# A nanobody against the exodeoxyribonuclease 7 small subunit

The target is the exodeoxyribonuclease 7 small subunit from Microbacteriaceae.

Target sequence: MASTPSTSRVSPGDAPTAGASTAGVSELSYEQARDELIRVVNDLEQGSSTLEQSLALWERGEALARRCEEWLIGAKARLDAARSASLSAANPGA

Starting nanobody (numbered sequentially, like the target): QVQLQESGGGLVQAGGSLRLSCAASGSIVRLGLVGWYRQAPGKQREFVAISLAGNTDYAGSVKGRFTISRDNAKNTVYLQMNSLEPEDTAVYYCNVRGFLGDYWGQGTQVTVSA

Modelled complex:
Amino acid sequence: MASTPSTSRVSPGDAPTAGASTAGVSELSYEQARDELIRVVNDLEQGSSTLEQSLALWERGEALARRCEEWLIGAKARLDAARSASLSAANPGA
Amino acid sequence: QVQLQESGGGLVQAGGSLRLSCAASGSIVRLGLVGWYRQAPGKQREFVAISLAGNTDYAGSVKGRFTISRDNAKNTVYLQMNSLEPEDTAVYYCNVRGFLGDYWGQGTQVTVSA
């Protein structure tokens, strides 16, 4: 993983628009993000050889945690919608 | 909400030492990106020290004299300041960046007299 501008030697045309440390996180399911977050936490606790490596790992952990949070917020919204639909069906208009 | 409280500042003569403490009200120090910053009168807040996952970095003006450390069990970050100079006079602020939040303390005054 690499930090930004700092900024990486990624070849032109190779990389997607996301930074290398956070690549692909927005596409992960909750379980995938959770499981990878656990691995990132373990790696941070073991330590890294350089500050740059630790920061890249930390940045990925931050993105994964935010992804997990997005999923939980979305799940609550879906649950709220399902309950509202059930109540509407139980109390039909005239 | 996590809160940070710095302590350990005070008045010290040049050449002296102080140890600053920053206690967190929540369990955020172990995995946190932790740091110390300072602000002298009339100046912008500036970087002093940072620590992440066993690695550290320091501003050039304090390297070799200041040491950042942490005690994860106590949720506390420290700054050991040795060989203090009058130019170190400032309010010192603790910063902890967790995965889902960025927290600052209120600051502790360090005054180094000639």

Every structure and outcome here reflects a prediction model's reading of the interface, and none is a laboratory measurement.

## The CDR loops and the target helices

Trial 1 pairs R30T in CDR1 with F99M in CDR3. R30 forms a salt bridge with target E45, and F99 lies against target L37, L44, W58, G61, E62 and A65. The pair comes out behind the parent sequence in the prediction, with no reliable placement on the target. Losing either the charge pair or the broad aromatic ring could be responsible.

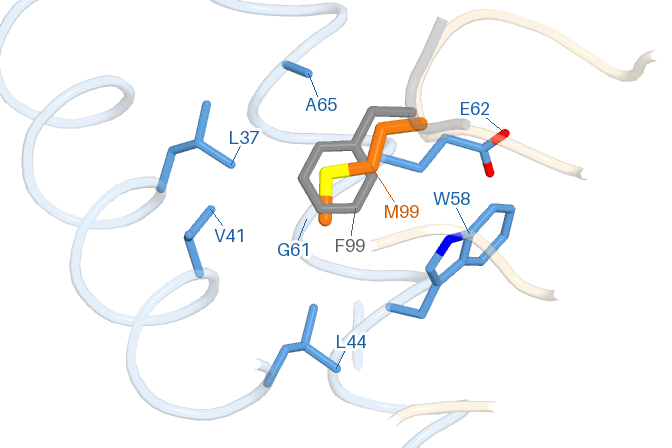
F99M near target L37, W58 and A65, with the old side chain gray, the new one orange and the target's residues blue. These views use one predicted model apiece and draw its polar contacts as dashes; the text goes by what most predictions agree on, which may be fewer bonds.

Trial 2 makes L31F and, in CDR2, L52I. L31 touches target V41 and E45, and its backbone hydrogen-bonds to target W58. L52 rests on target S54, L55 and W58. The prediction puts this variant behind and leaves its position uncertain. Both sites stay hydrophobic, which suggests that shape matters in at least one.

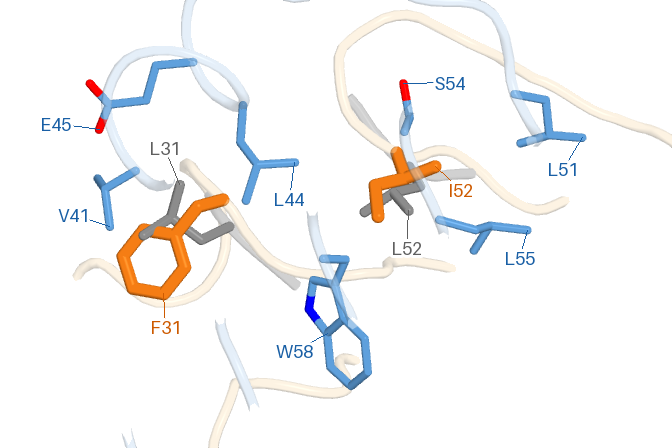
L52I and L31F beside target V41, E45, L55 and W58.

Trial 3 changes neighbors in CDR3, R97Y and G98E. R97 lies along target W58, which G98 only grazes. The result falls far behind, without a convincing docked structure. Tyrosine removes a flexible cation from beside the indole ring, while glutamate adds bulk and negative charge near target E62. Either may be costly.

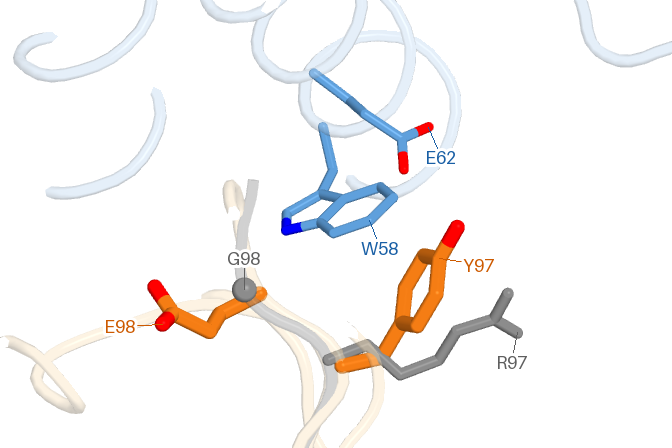
An overlay of R97Y and G98E with target W58 and E62.

Trial 4 combines A53I in CDR2 with L100I in CDR3. A53 brushes target L44, G47, S48 and S54, and L100 contacts target A65. This design comes out behind. I53 now sits against target L44 and I100 reaches both A65 and R66, so the added contacts do not explain the result.

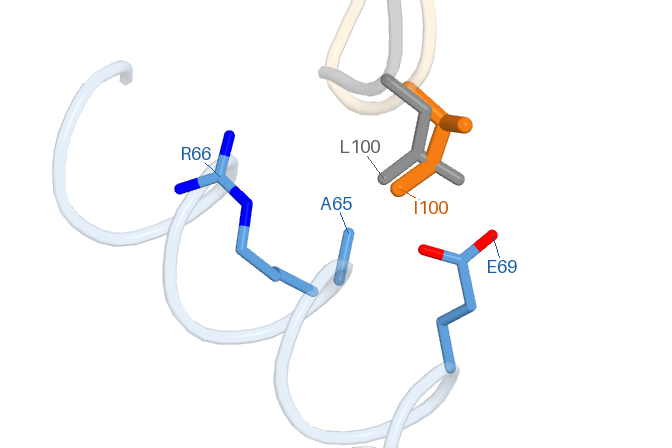
L100I next to target A65, R66 and E69.

## CDR2 at target T50 to S54, with changes in CDR3

Trial 5 is N55F alone. N55 nestles against target T50 and L51 and hydrogen-bonds to target S54. Phenylalanine lands far behind in the prediction, and no dependable binding mode emerges. The site probably needs a small polar group, since the ring is much larger and cannot replace the hydrogen bond.

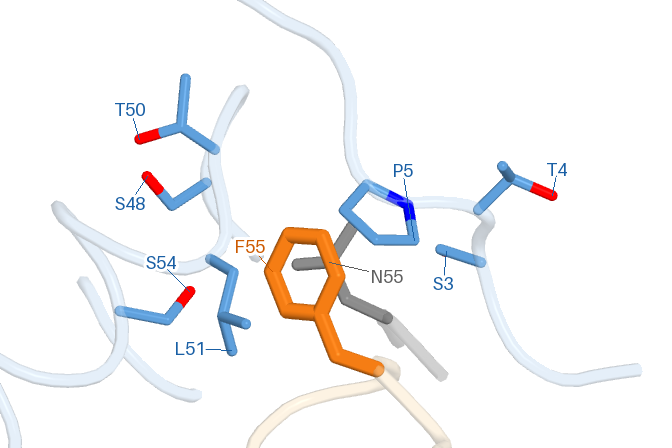
N55F among target S48, T50, L51 and S54.

Trial 6 introduces D57V and F99N. D57 in CDR2 touches target L51, and F99 covers the patch around target W58 and G61. The variant ends up far behind, with its placement unresolved. A small amide is likely a poor substitute for a ring on that largely nonpolar patch, though D57V may contribute.

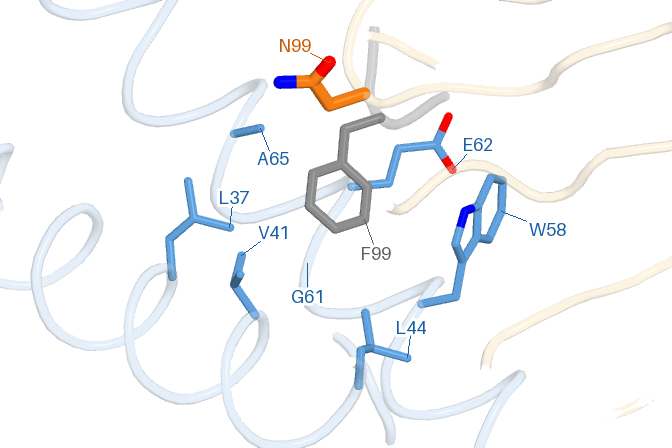
F99N facing target L37, L44, W58 and G61.

In trial 7, L52G accompanies N55V. L52 leans on target S54, L55 and W58, while N55 supplies the hydrogen bond to target S54. Together they come out far behind, and the nanobody has no well-defined position. Plausibly CDR2 cannot spare both a hydrophobic side chain and its polar anchor.

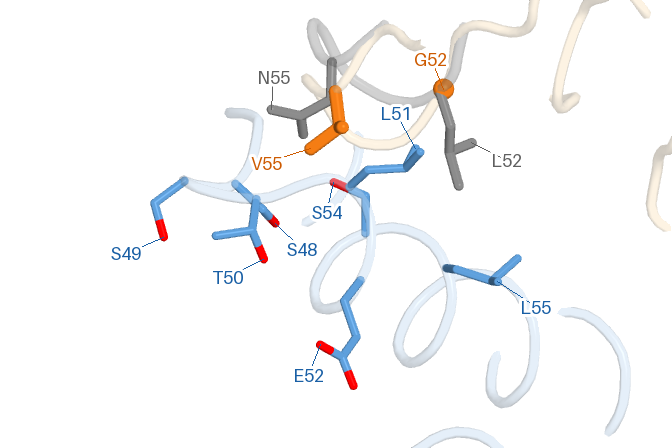
An overlay of N55V and L52G with target T50, L51, S54 and L55.

Trial 8 brings together I50T, F99Y and L100I. I50 in CDR2 contacts target L51, F99 the surface around target W58, and L100 target A65. The prediction places the combination far behind and offers no trustworthy complex. Hydroxyl groups at positions 50 and 99 may be hard to bury, but no single change can be blamed.

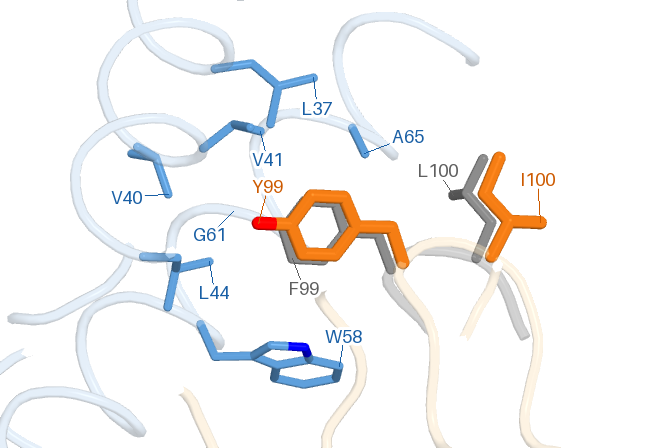
An overlay of F99Y and L100I with target L37, W58, G61 and A65.

## Around target W58 and E45

Trial 9 tests L31V by itself, shortening the side chain that meets target V41 and E45. It comes out behind, with no secure placement. Valine may be too short to reach that helix. The larger phenylalanine was also part of a losing design, which is consistent with leucine being a close fit.

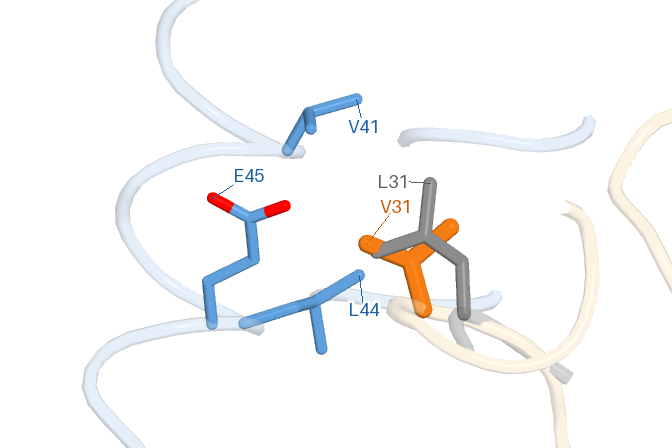
L31V opposite target V41, L44 and E45.

Trial 10 makes D57H and R97K, at residues that touch target L51 and W58 respectively. The pair comes out ahead in the prediction and becomes the parent sequence. H57 and K97 keep the same partners, so the contacts offer little explanation. Histidine may suit a neighboring leucine better than a carboxylate does, and lysine preserves a cation beside the indole, but their effects cannot be separated.

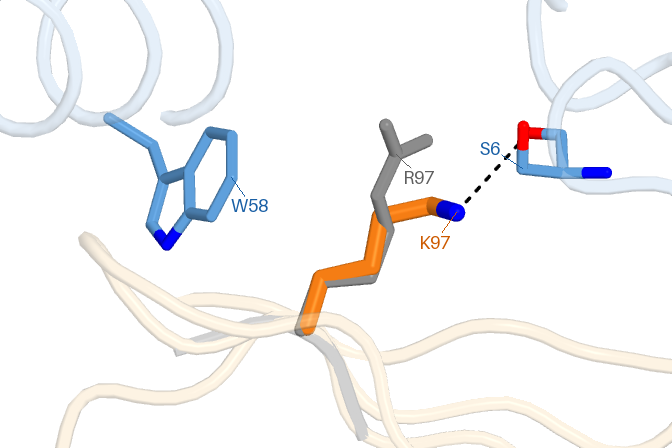
An overlay of R97K with target S6 and W58.

Trial 11 couples G32Q in CDR1 with L100T. G32 makes only glancing contact with target W58, and L100 rests on target A65. Against the new parent sequence the variant is far behind, and its docking is uncertain. Glutamine may crowd the space near the tryptophan, or threonine may offer too little nonpolar surface.

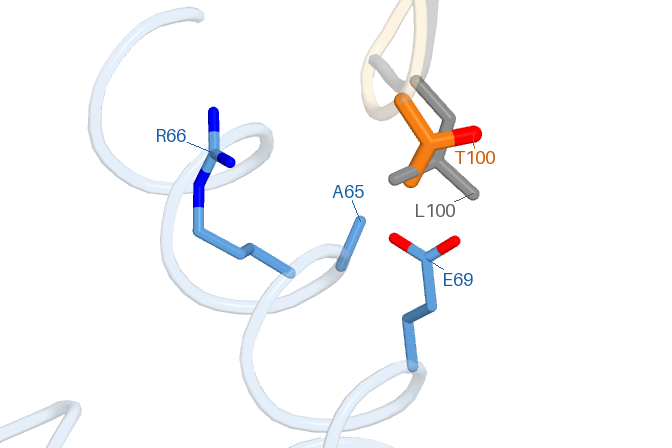
L100T alongside target A65, R66 and E69.

Trial 12 consists of A53L, N55L and the reversion K97R. In the parent sequence, A53 touches target L44 and K97 touches target W58. N55 hydrogen-bonds to target S54 and to the backbone of target S48, T50 and L51. The prediction leaves this design far behind, with no settled binding mode. Leucine resembles asparagine in size but cannot make those side-chain bonds, a likely cost even though the other changes could share the blame.

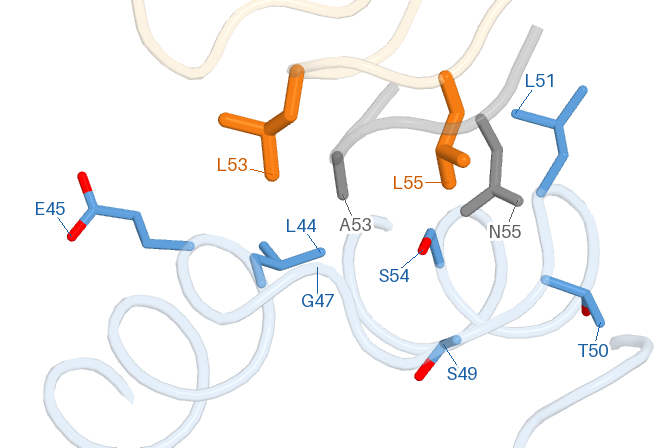
N55L and A53L near target L44, T50, L51 and S54.

Trial 13 applies R30E and F99I, replacing the salt-bridge partner of target E45 and the ring that lies by target W58. It comes out far behind and cannot be placed reliably. E30 would set like charges against each other, and isoleucine lacks a flat aromatic face. Both are plausible causes.

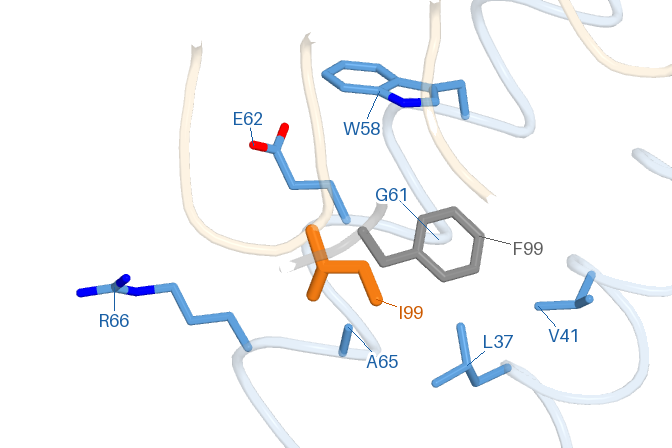
F99I by target W58, G61, E62 and A65.

Trial 14 is the single change L52Y, where leucine meets target S54, L55 and W58. Tyrosine finishes far behind in the prediction, without a credible complex. The likely reason is that its long, rigid ring does not fit against this part of the helix.

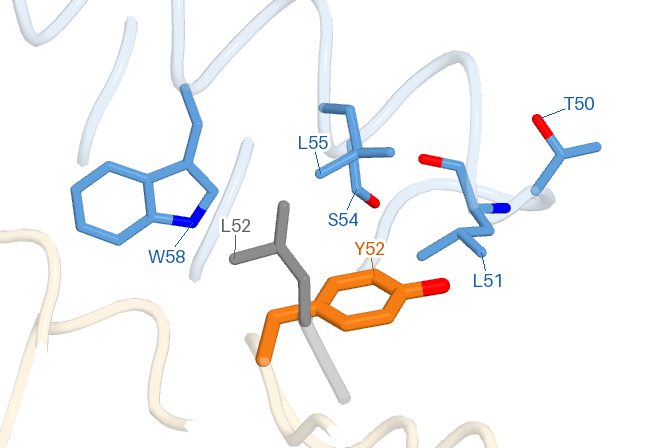
L52Y against target L51, S54, L55 and W58.

## Target A65 to E69 and the L55 surface

Trial 15 makes only L100F, at the residue resting on target A65. The change comes out ahead and is carried into the parent sequence. F100 extends across target A65, R66 and E69. Elsewhere, A53 gains a backbone-to-backbone hydrogen bond with target S48, and F99 loses touch with target L37 and L44. The ring probably helps by covering the small alanine and the aliphatic stems of its charged neighbors more fully than leucine or isoleucine can.

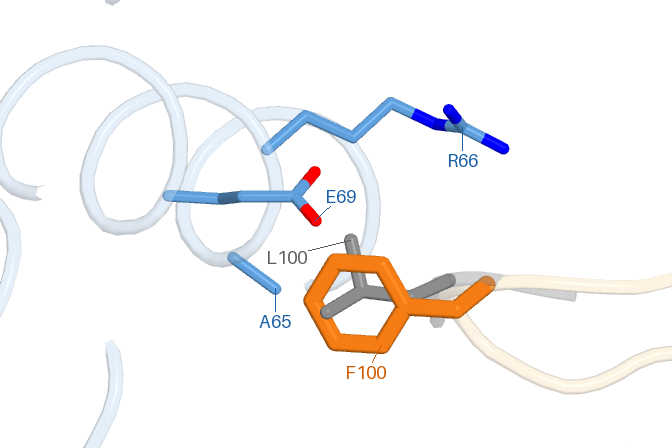
L100F over target A65, R66 and E69.

Trial 16 combines L33V in CDR1 with A53Q and Y58F in CDR2. L33 by now only skims target W58, A53 touches target L44 and has the backbone bond to target S48, and the binder's Y58 has no consistent contact. The prediction puts the set ahead, and all three changes join the parent sequence.

The nanobody shifts on the target. V33 meets target L55 and W58, Q53 touches target L44 without the backbone bond, and F58 still has no steady partner. Framework W104 picks up target P5, while H57 leaves target L51. Closer seating around V33 may help, but the gain belongs to the group.

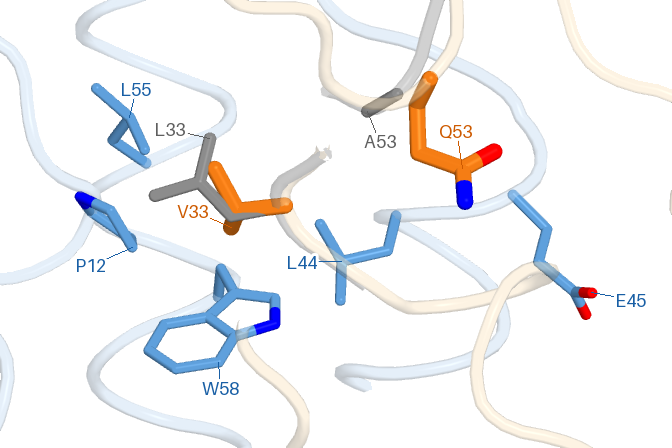
An overlay of A53Q and L33V with target L44, L55 and W58.

Trial 17 tries L52V, trimming the side chain on target S54, L55 and W58. It comes out about level, so the parent sequence keeps leucine. V52 holds target S54 and L55 but trades W58 for L51. H57 regains target L51, and W104 loses target P5. These exchanges may roughly cancel, suggesting that the site accepts a smaller aliphatic residue more readily than a large ring.

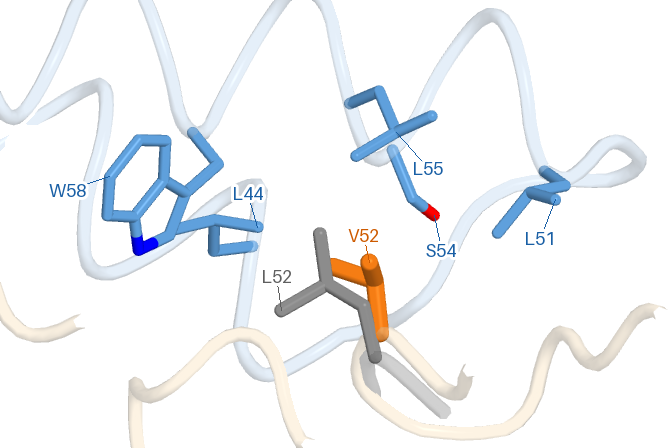
L52V beside target L51, S54, L55 and W58.

Trial 18 makes V33E, N55T and F100Q. V33 contacts target L55 and W58, N55 hydrogen-bonds to target S54 and the S48 backbone, and F100 spans target A65, R66 and E69. The variant comes out far behind, with no clear position on the target. Two nonpolar contacts turn polar, and threonine may not reproduce asparagine's bonding geometry. Any of these could account for the drop.

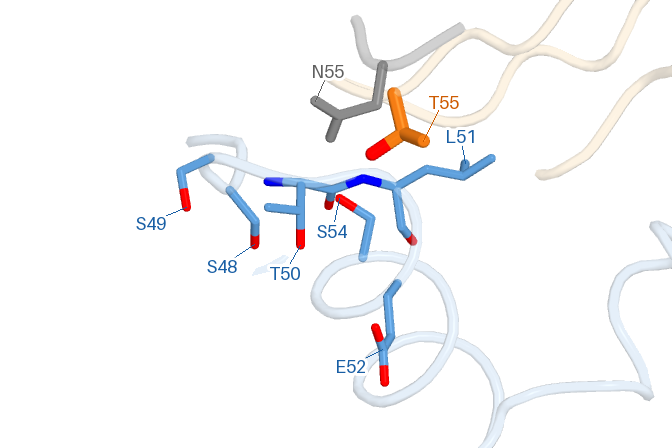
An overlay of N55T with target S48, T50, L51 and S54.

## The whole interface

The best design is the one from trial 16, carrying L33V, A53Q, D57H, Y58F, R97K and L100F. It comes out far ahead of the starting nanobody in the prediction, although its modelled interface is only moderately confident.

Final sequence: QVQLQESGGGLVQAGGSLRLSCAASGSIVRLGVVGWYRQAPGKQREFVAISLQGNTHFAGSVKGRFTISRDNAKNTVYLQMNSLEPEDTAVYYCNVKGFFGDYWGQGTQVTVSA

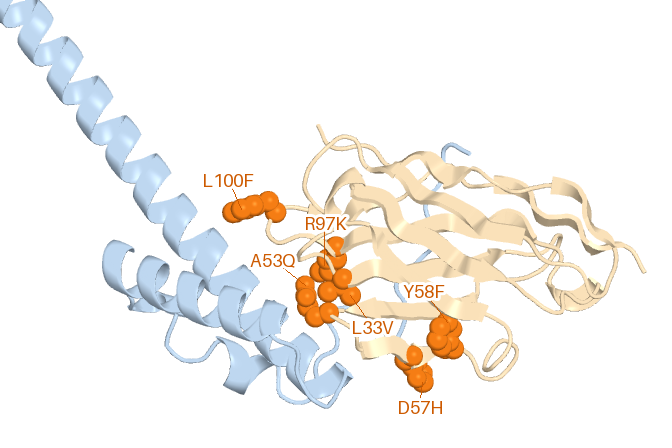
The whole final complex, with the target pale blue, the binder pale orange and the side chains that differ from the start as orange spheres.

## What the target wants from a binder

The predictions favor a mostly nonpolar surface around target W58, formed by the binder's L31, V33, L52 and F99 together with K97. Leucine is preferred to valine at position 31, and position 52 takes leucine or valine. Phenylalanine at 100 extends this surface over target A65, R66 and E69, and is the only improvement traced to a single change.

Polar contacts flank that core. N55 bonds to target S54 and the S48 backbone, and every design that replaces it comes out far behind. R30 pairs with target E45. Keeping R30 and F99 is also favored, though neither was changed alone. At the edges, Q53 touches target L44, framework R45, Y93 and W104 meet target P5, and framework F47 meets target V10. The value of those framework contacts is untested.

The clearest things to avoid are large aromatic rings at binder positions 52 and 55. With less certainty, because the changes came in groups, the predictions also disfavor acidic residues at 30, 33 and 98, added bulk at 32, loss of the positive charge at 97, and polar replacements at 99 and 100.